The target was a putative ester cyclase from Nocardioides.

Target sequence: MPSNAEIARDLYLSWNERDFDRAAEMVKPDSEIIVVGTGEKFIGPDGVRRYDSNWAEGFPDGEITVDNILDAGDCVVVEFTGRGTHTGTLPTSMGPIPPTGRQLTLSLCDVLEFQEGKVKRQRSYFDTGSMMMQLGLLPEQAEAAQEAPR

Starting minibinder sequence: SRARLRYALRQLEASVANFEERSGKMSPEQRRNHLQGIVRLAKIILRVYERIRREAARGGDDD

This is the structural model for those sequences.
Amino acid sequence: MPSNAEIARDLYLSWNERDFDRAAEMVKPDSEIIVVGTGEKFIGPDGVRRYDSNWAEGFPDGEITVDNILDAGDCVVVEFTGRGTHTGTLPTSMGPIPPTGRQLTLSLCDVLEFQEGKVKRQRSYFDTGSMMMQLGLLPEQAEAAQEAPR
Amino acid sequence: SRARLRYALRQLEASVANFEERSGKMSPEQRRNHLQGIVRLAKIILRVYERIRREAARGGDDD
């Protein structure tokens, strides 16, 4: 029987392989992914597929690296880095973001709660301000871009 | 498996179309980064293809 930490590692590696069906099999039917900074939720296996595909649609060349796993039994904390280029339209709760061609490196921390060897709840923490800055989407950056060229 | 490859190929097609549509609004650095992203995506597609082939070989050959 794999540990919850081993299951978590497999869940995150499945994204690198674009195997979203495998990830969907690792969650409870009523599981939740919560993006803490925005409050957006994704429910169950279909929610996992949508969450994973949203990232892959925006960043088709995206890859993640698992930096650390903290095993607390029924709770597992995964620290990871996501990297990609914004070459696709990124779906968000605030609407789609057209591709900017900019590179993104995000540090993320997810807290996973397990029941019976499956993920029941996942809270995802990342700095949305840093993400917007790297993609050139902060108001100050938009103003500077409009003013710079003559 | 075949669905995974088809999905990745569609992403490549969309990434190329996005470049063609938006490159005039990008800086030279943004254009270079976008093209490099397309190259990395093509490498991912090859990796997915090779994994699917290896999986098919283990599950038996149906020519």

All structures and changes in binding described here were computed, and none was measured.

The first trial made N33R in helix 2 of the binder, and predicted affinity slipped below the baseline (the best design so far, here the starting one). Asn33 had rested against Gln103 on a target strand. Arginine gave up that contact and only grazed the target's Thr85 and Gly101. A short amide probably fitted beside Gln103 better than a long, flexible, charged side chain. Asn33 was retained.

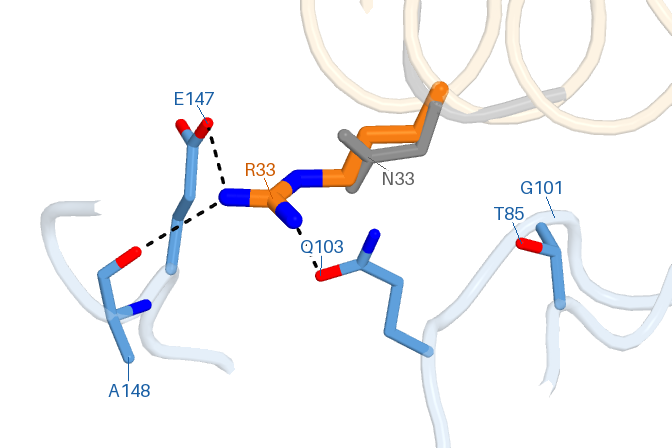
N33R is shown near the target's Thr85, Gly101 and Gln103, with the old side chain in gray, the new one in orange and target residues in blue. Here and below, any dashes link polar atoms that lie close in one sampled model; a bond that most other predictions lack is treated as absent in the text.

With H34Q, at the next position along helix 2, the complex was likely looser than with the baseline. Histidine and glutamine both lay against Thr87 in a target loop, but in the variant the binder's Asn33 lost its contact with Gln103. The flat, rigid imidazole may have held this stretch of helix in place better than a flexible amide could. His34 stayed.

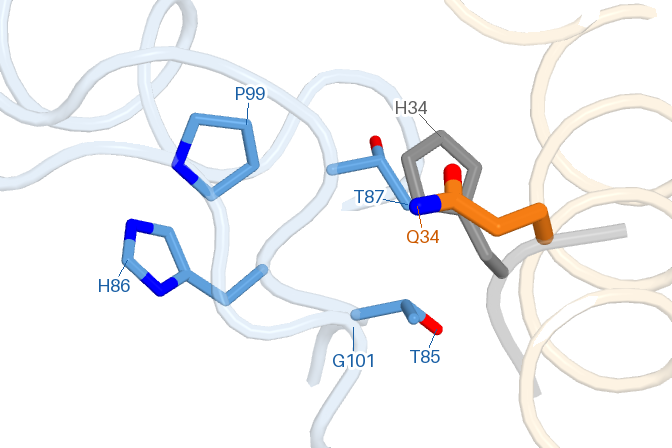
H34Q is shown with the target's Thr85, His86 and Thr87.

Set against the baseline, G37L was predicted to be far worse. The binder's Gly37, in helix 2, had just brushed the target's Asp61 and Thr85, and with leucine there the complex could not be modelled with confidence. A glycine that already reaches the target may leave no room for a side chain, so crowding was a plausible cause. The substitution was dropped.

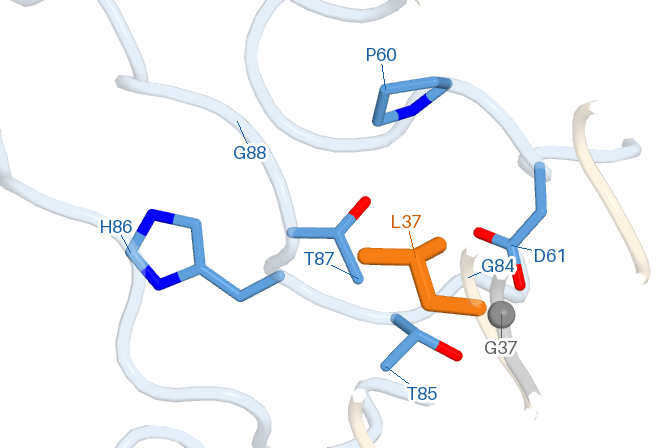
G37L is overlaid on the baseline's pose, near the target's Pro60, Asp61, Thr85 and Thr87.

Next to the baseline, the M26F variant was predicted to bind the target better. Met26, in the loop between the binder's helices, had only skimmed the target's Gly101, whereas phenylalanine settled against both Thr100 and Gly101. Covering this patch more closely may have helped, since glycine leaves its backbone open to a nonpolar partner. Distant changes looked less favorable: the binder's Arg51 lost its packing and salt bridge with the target's Glu17, and the binder's Glu55 came near the target's similarly charged Asp19. M26F nevertheless entered the baseline.

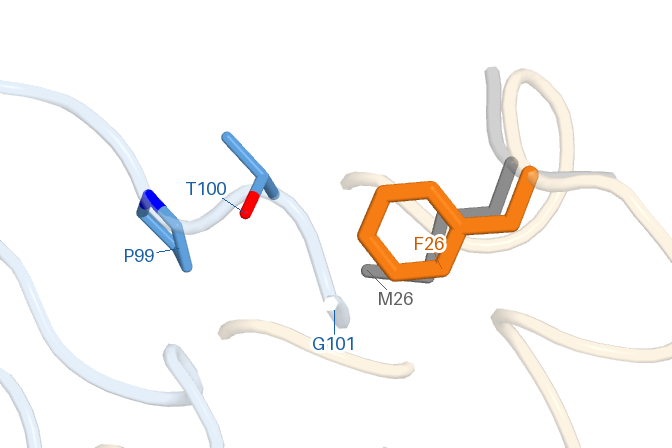
M26F is shown with the target's Pro99, Thr100 and Gly101.

Where L41Y was made in helix 2, the binder's predicted affinity fell steeply. Leu41 had supplied a nonpolar contact with Pro60 in a target loop, and the tyrosine variant could not be placed reliably on the target. The longer, rigid ring and its hydroxyl probably did not fit a space that suited leucine. Leu41 was kept.

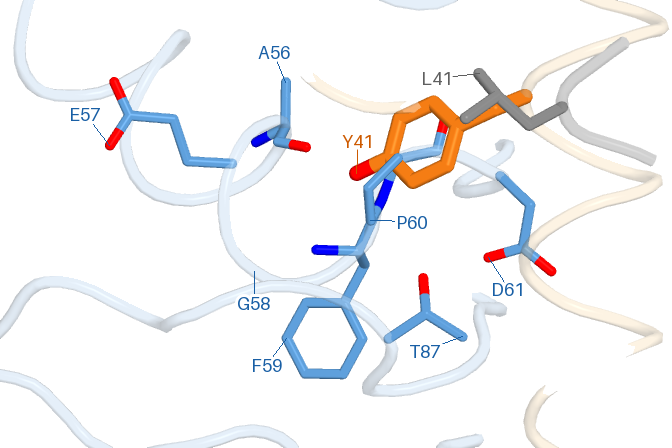
L41Y is overlaid on the baseline's pose, near the target's Glu57, Pro60 and Asp61.

The binder bearing H34G likely formed a looser complex than the baseline did. Removing the helix 2 histidine's side chain reduced its packing against the target's Thr87 to faint contact with Thr85 and Thr87, and the binder's Ser15 lost its hydrogen bond to Thr87. The binder's Arg51 regained contact with the target's Glu17, but this did not compensate. Glycine also tends to destabilize helices. Together with H34Q, this suggested that the histidine ring supported neighboring contacts as well as its own, and it was retained.

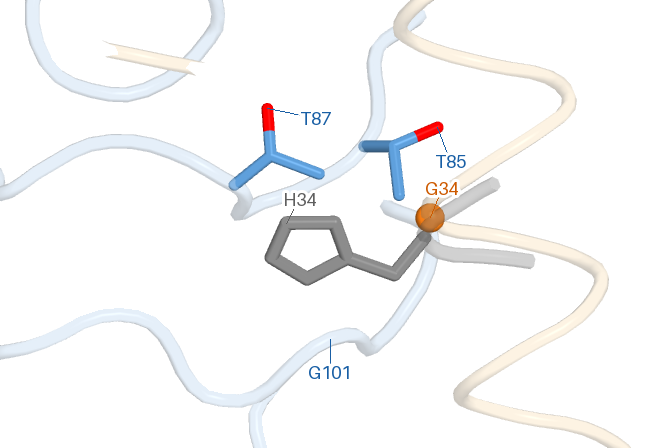
H34G is shown with the target's Thr85, Thr87 and Gly101.

Y7W, in helix 1, came out ahead of the baseline in predicted binding. In that baseline, Tyr7 had made only glancing contact with the target's Phe20, Ser53, Ala56 and Glu57, all in helices. Tryptophan lay firmly against the same residues. Its larger indole ring probably filled a surface that tyrosine had been too small to cover, with Phe20 and Ala56 offering nonpolar partners. Y7W was carried forward.

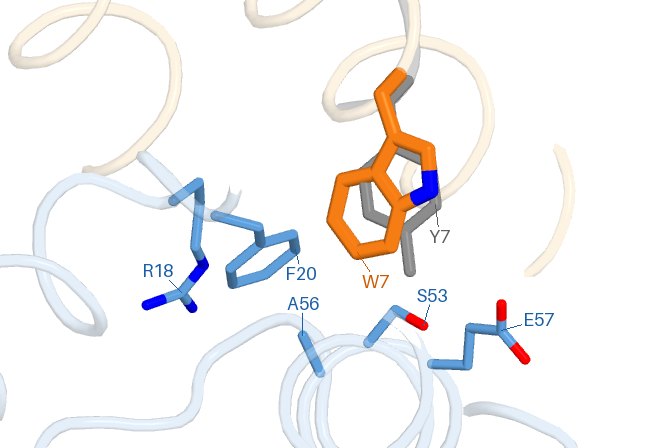
Y7W is shown with the target's Phe20, Ser53, Ala56 and Glu57.

The S15Q variant was predicted to bind less well than the baseline. Ser15, in helix 1, had formed a hydrogen bond with the target's Thr87. Glutamine kept a hydrogen bond to that residue and added packing against Pro60 and Thr87, so the contacts alone did not explain the decline. Fitting a longer, more flexible side chain into the site may have carried a cost. Ser15 stayed.

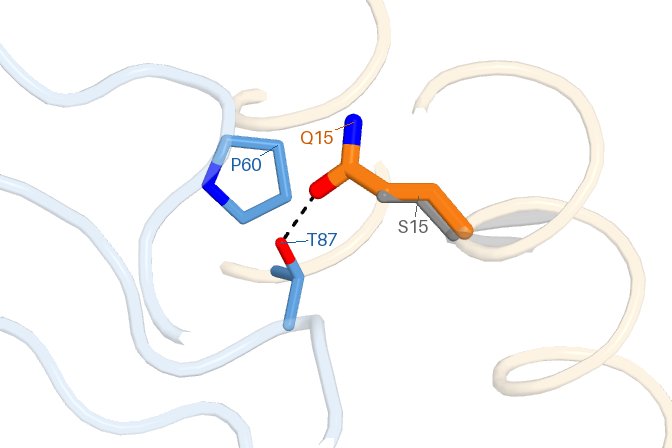
S15Q is shown with the target's Pro60 and Thr87.

With E13A in helix 1, predicted affinity was essentially preserved. Neither glutamate nor alanine engaged the target consistently, which probably explained why removing the charge mattered so little. Elsewhere, the binder's Val48 picked up a contact with the target's Glu17, without evident benefit. The baseline kept Glu13.

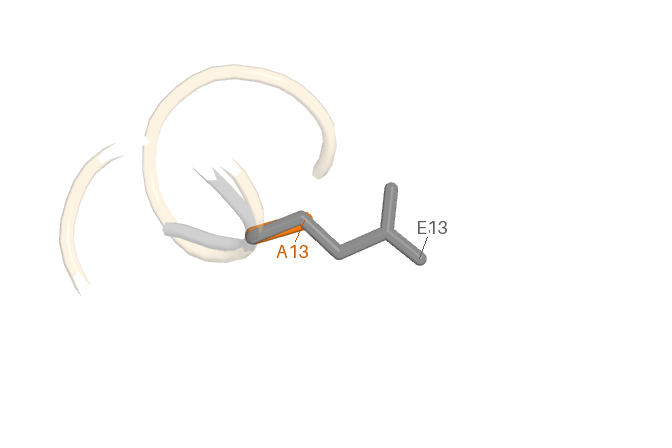
E13A is shown with no target residue close enough to be drawn.

The complex formed with R22Y was likely tighter than the baseline complex. Arg22, in helix 1, had lain against Pro98 and Pro99 in a target loop and donated a hydrogen bond to the Pro99 backbone. Tyrosine lost that bond but kept contact with both prolines. In addition, the binder's Phe26 now reached Pro99, and its Val48 met the target's Glu17. Aromatic faces stack well on proline rings, which may have been worth more than a hydrogen bond at this site. R22Y joined the baseline.

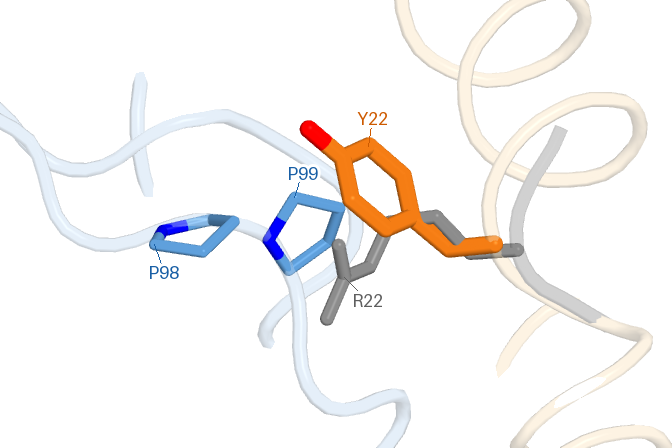
R22Y is shown with the target's Pro98 and Pro99.

Compared with the baseline, A8M was predicted to be an improvement. Ala8, in helix 1, had made no lasting contact with the target, whereas methionine extended to Arg18 in a target loop, where it could lie along the nonpolar part of the side chain. Helix 2 contacts changed too. The binder's Arg51 recovered its packing and salt bridge with the target's Glu17, and its Arg47 no longer sat near the positive charge of Arg18, although its Ile44 lost contact with that residue. The gain may have come from the methionine contact, the better charge pairing or both. A8M was adopted.

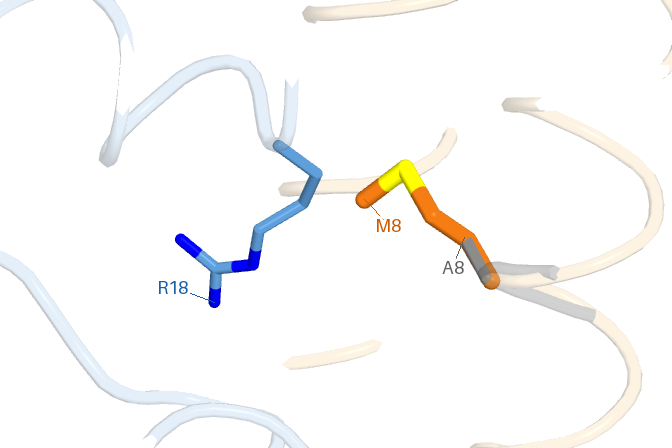
A8M is shown with the target's Arg18.

Next to the baseline, the F26W variant was predicted to bind about equally well. Both rings, presented from the binder's loop, covered the target's Pro99, Thr100 and Gly101. The larger indole found no new partner, so extra area apparently offered little here, in contrast to binder position 7. Phe26 remained.

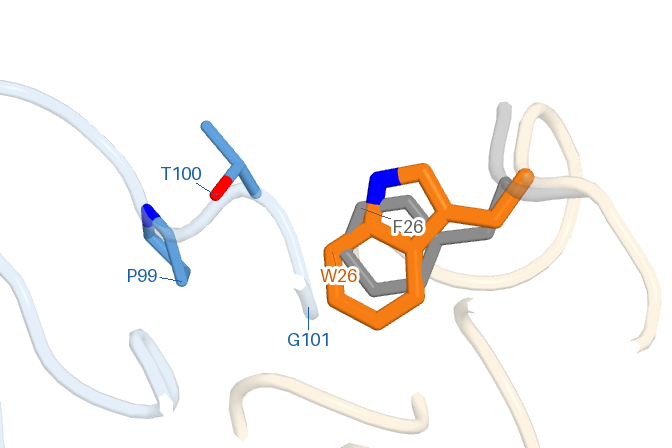
F26W is shown with the target's Pro99, Thr100 and Gly101.

Where Q30F was made in helix 2, predicted affinity dropped sharply. Gln30 had hydrogen-bonded to the backbone of the target's Thr100 and rested against Gly101. The variant was modelled in a different pose, with phenylalanine against the target's Glu79, Ser107, Leu108, Cys109 and Tyr125. Phenylalanine cannot make the amide's hydrogen bond, and losing that anchor while adding bulk may have disfavored the original arrangement. Gln30 was kept.

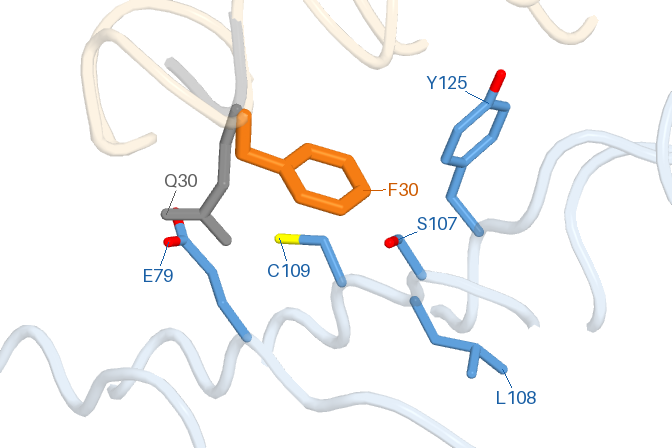
Q30F is shown with the baseline binder overlaid on the variant's pose, near the target's Glu79, Ser107, Leu108, Cys109 and Tyr125.

With F26M, which returned the binder's loop residue to methionine, the complex was likely about as tight as with the baseline. Methionine lost the ring's contact with the target's Pro99 but lay against Thr100 and Gly101, a patch it had hardly reached in the starting design. The substitutions adopted since then may have helped seat it there. An aromatic ring thus seemed dispensable in this background, despite its earlier predicted advantage. The baseline kept Phe26.

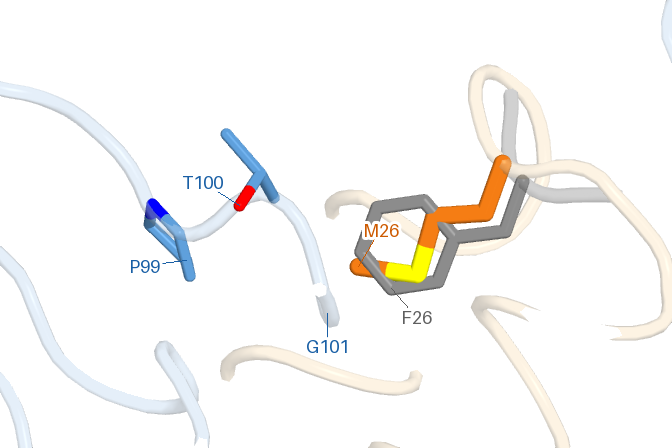
F26M is shown with the target's Pro99, Thr100 and Gly101.

N33Y, in helix 2, fell short of the baseline in predicted binding. Tyrosine preserved asparagine's contact with the target's Gln103, but the binder's Gln30, about a turn away, no longer rested against the target's Gly101. The ring may have nudged this end of the helix out of place. As arginine had also fared worse, the position appeared to prefer a compact side chain, and Asn33 stayed.

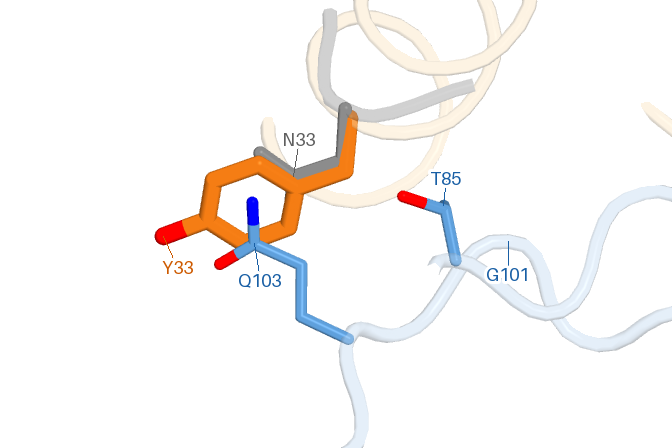
N33Y is shown with the target's Thr85, Gly101 and Gln103.

The Q11D variant was predicted to bind more weakly than the baseline. Both side chains at this helix 1 position contacted the target's Pro60, but with aspartate the binder's Trp7 lost contact with the target's Glu57. A new negative charge may have been unwelcome near that glutamate, and aspartate also favors helices less than glutamine does. Gln11 was retained.

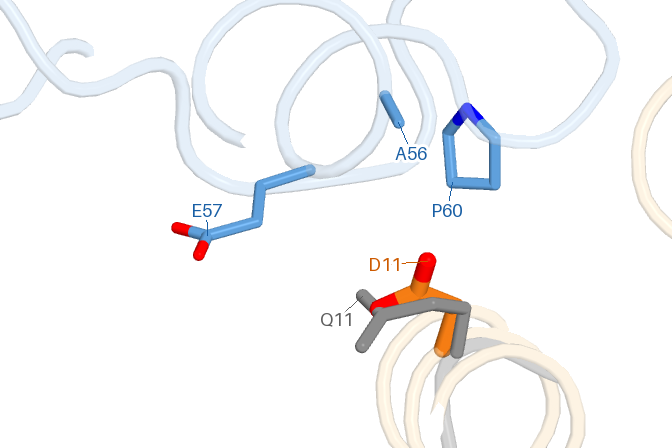
Q11D is shown with the target's Ala56, Glu57 and Pro60.

With Q36E in helix 2, predicted affinity fell a long way. Gln36 had only brushed the target's Gln103, and glutamate had no consistent partner on the target. Further along the helix, the binder's Arg40 lost its packing against the target's Asp61, and its Arg51 lost its packing against Glu17. The slight direct contact did not account for so large an effect. The added negative charge may have been repelled by this acidic surface or have drawn Arg40 away. The substitution was discarded.

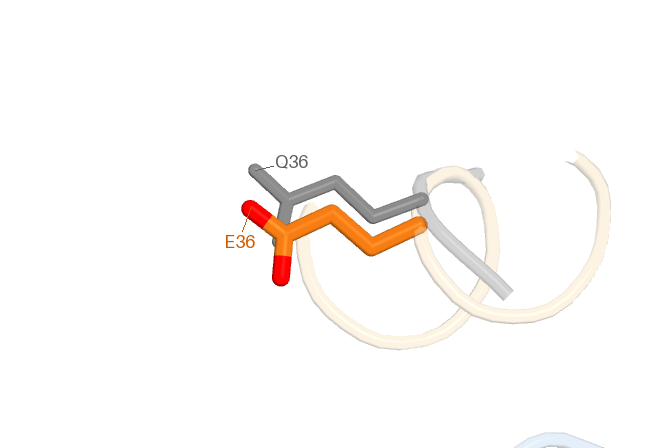
Q36E is shown with the baseline binder overlaid on the variant's pose and no target residue close enough to be drawn.

The best design overall carried Y7W/A8M/R22Y/M26F. It was predicted to bind far better than the starting design, and its interface was modelled with confidence.

Final sequence: SRARLRWMLRQLEASVANFEEYSGKFSPEQRRNHLQGIVRLAKIILRVYERIRREAARGGDDD

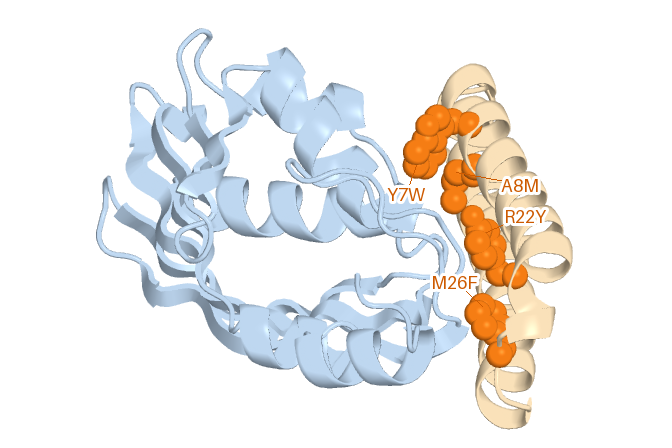
The final complex is shown with the target in pale blue, the binder in pale orange and the side chains that differ from the start as orange spheres.

For this target, the predictions favored large nonpolar or aromatic side chains along binder helix 1 and the following loop. These were tryptophan at position 7 for the target's Phe20, Ser53, Ala56 and Glu57, methionine at 8 for Arg18, and tyrosine at 22 for Pro98 and Pro99. At 26, phenylalanine, tryptophan and methionine covered the target's Thr100 and Gly101 about equally well once the other substitutions were present.

Between these patches, the predictions favored the existing fit: Gln11 and Leu41 against the target's Pro60, Ser15 and His34 at Thr87, Gln30 bonded to the Thr100 backbone, and Asn33 beside Gln103. The binder's Asn18 also bonded to the Thr87 backbone, and its arginines at 4, 40, 47 and 51 formed salt bridges across the target's Asp19, Asp61, Glu63 and Glu17, although none of these binder positions was varied. The predictions disfavored added bulk at binder positions 15 and 33 and especially at 30, 37 and 41, replacement of the histidine ring at 34, and negative charge at 11 and especially 36.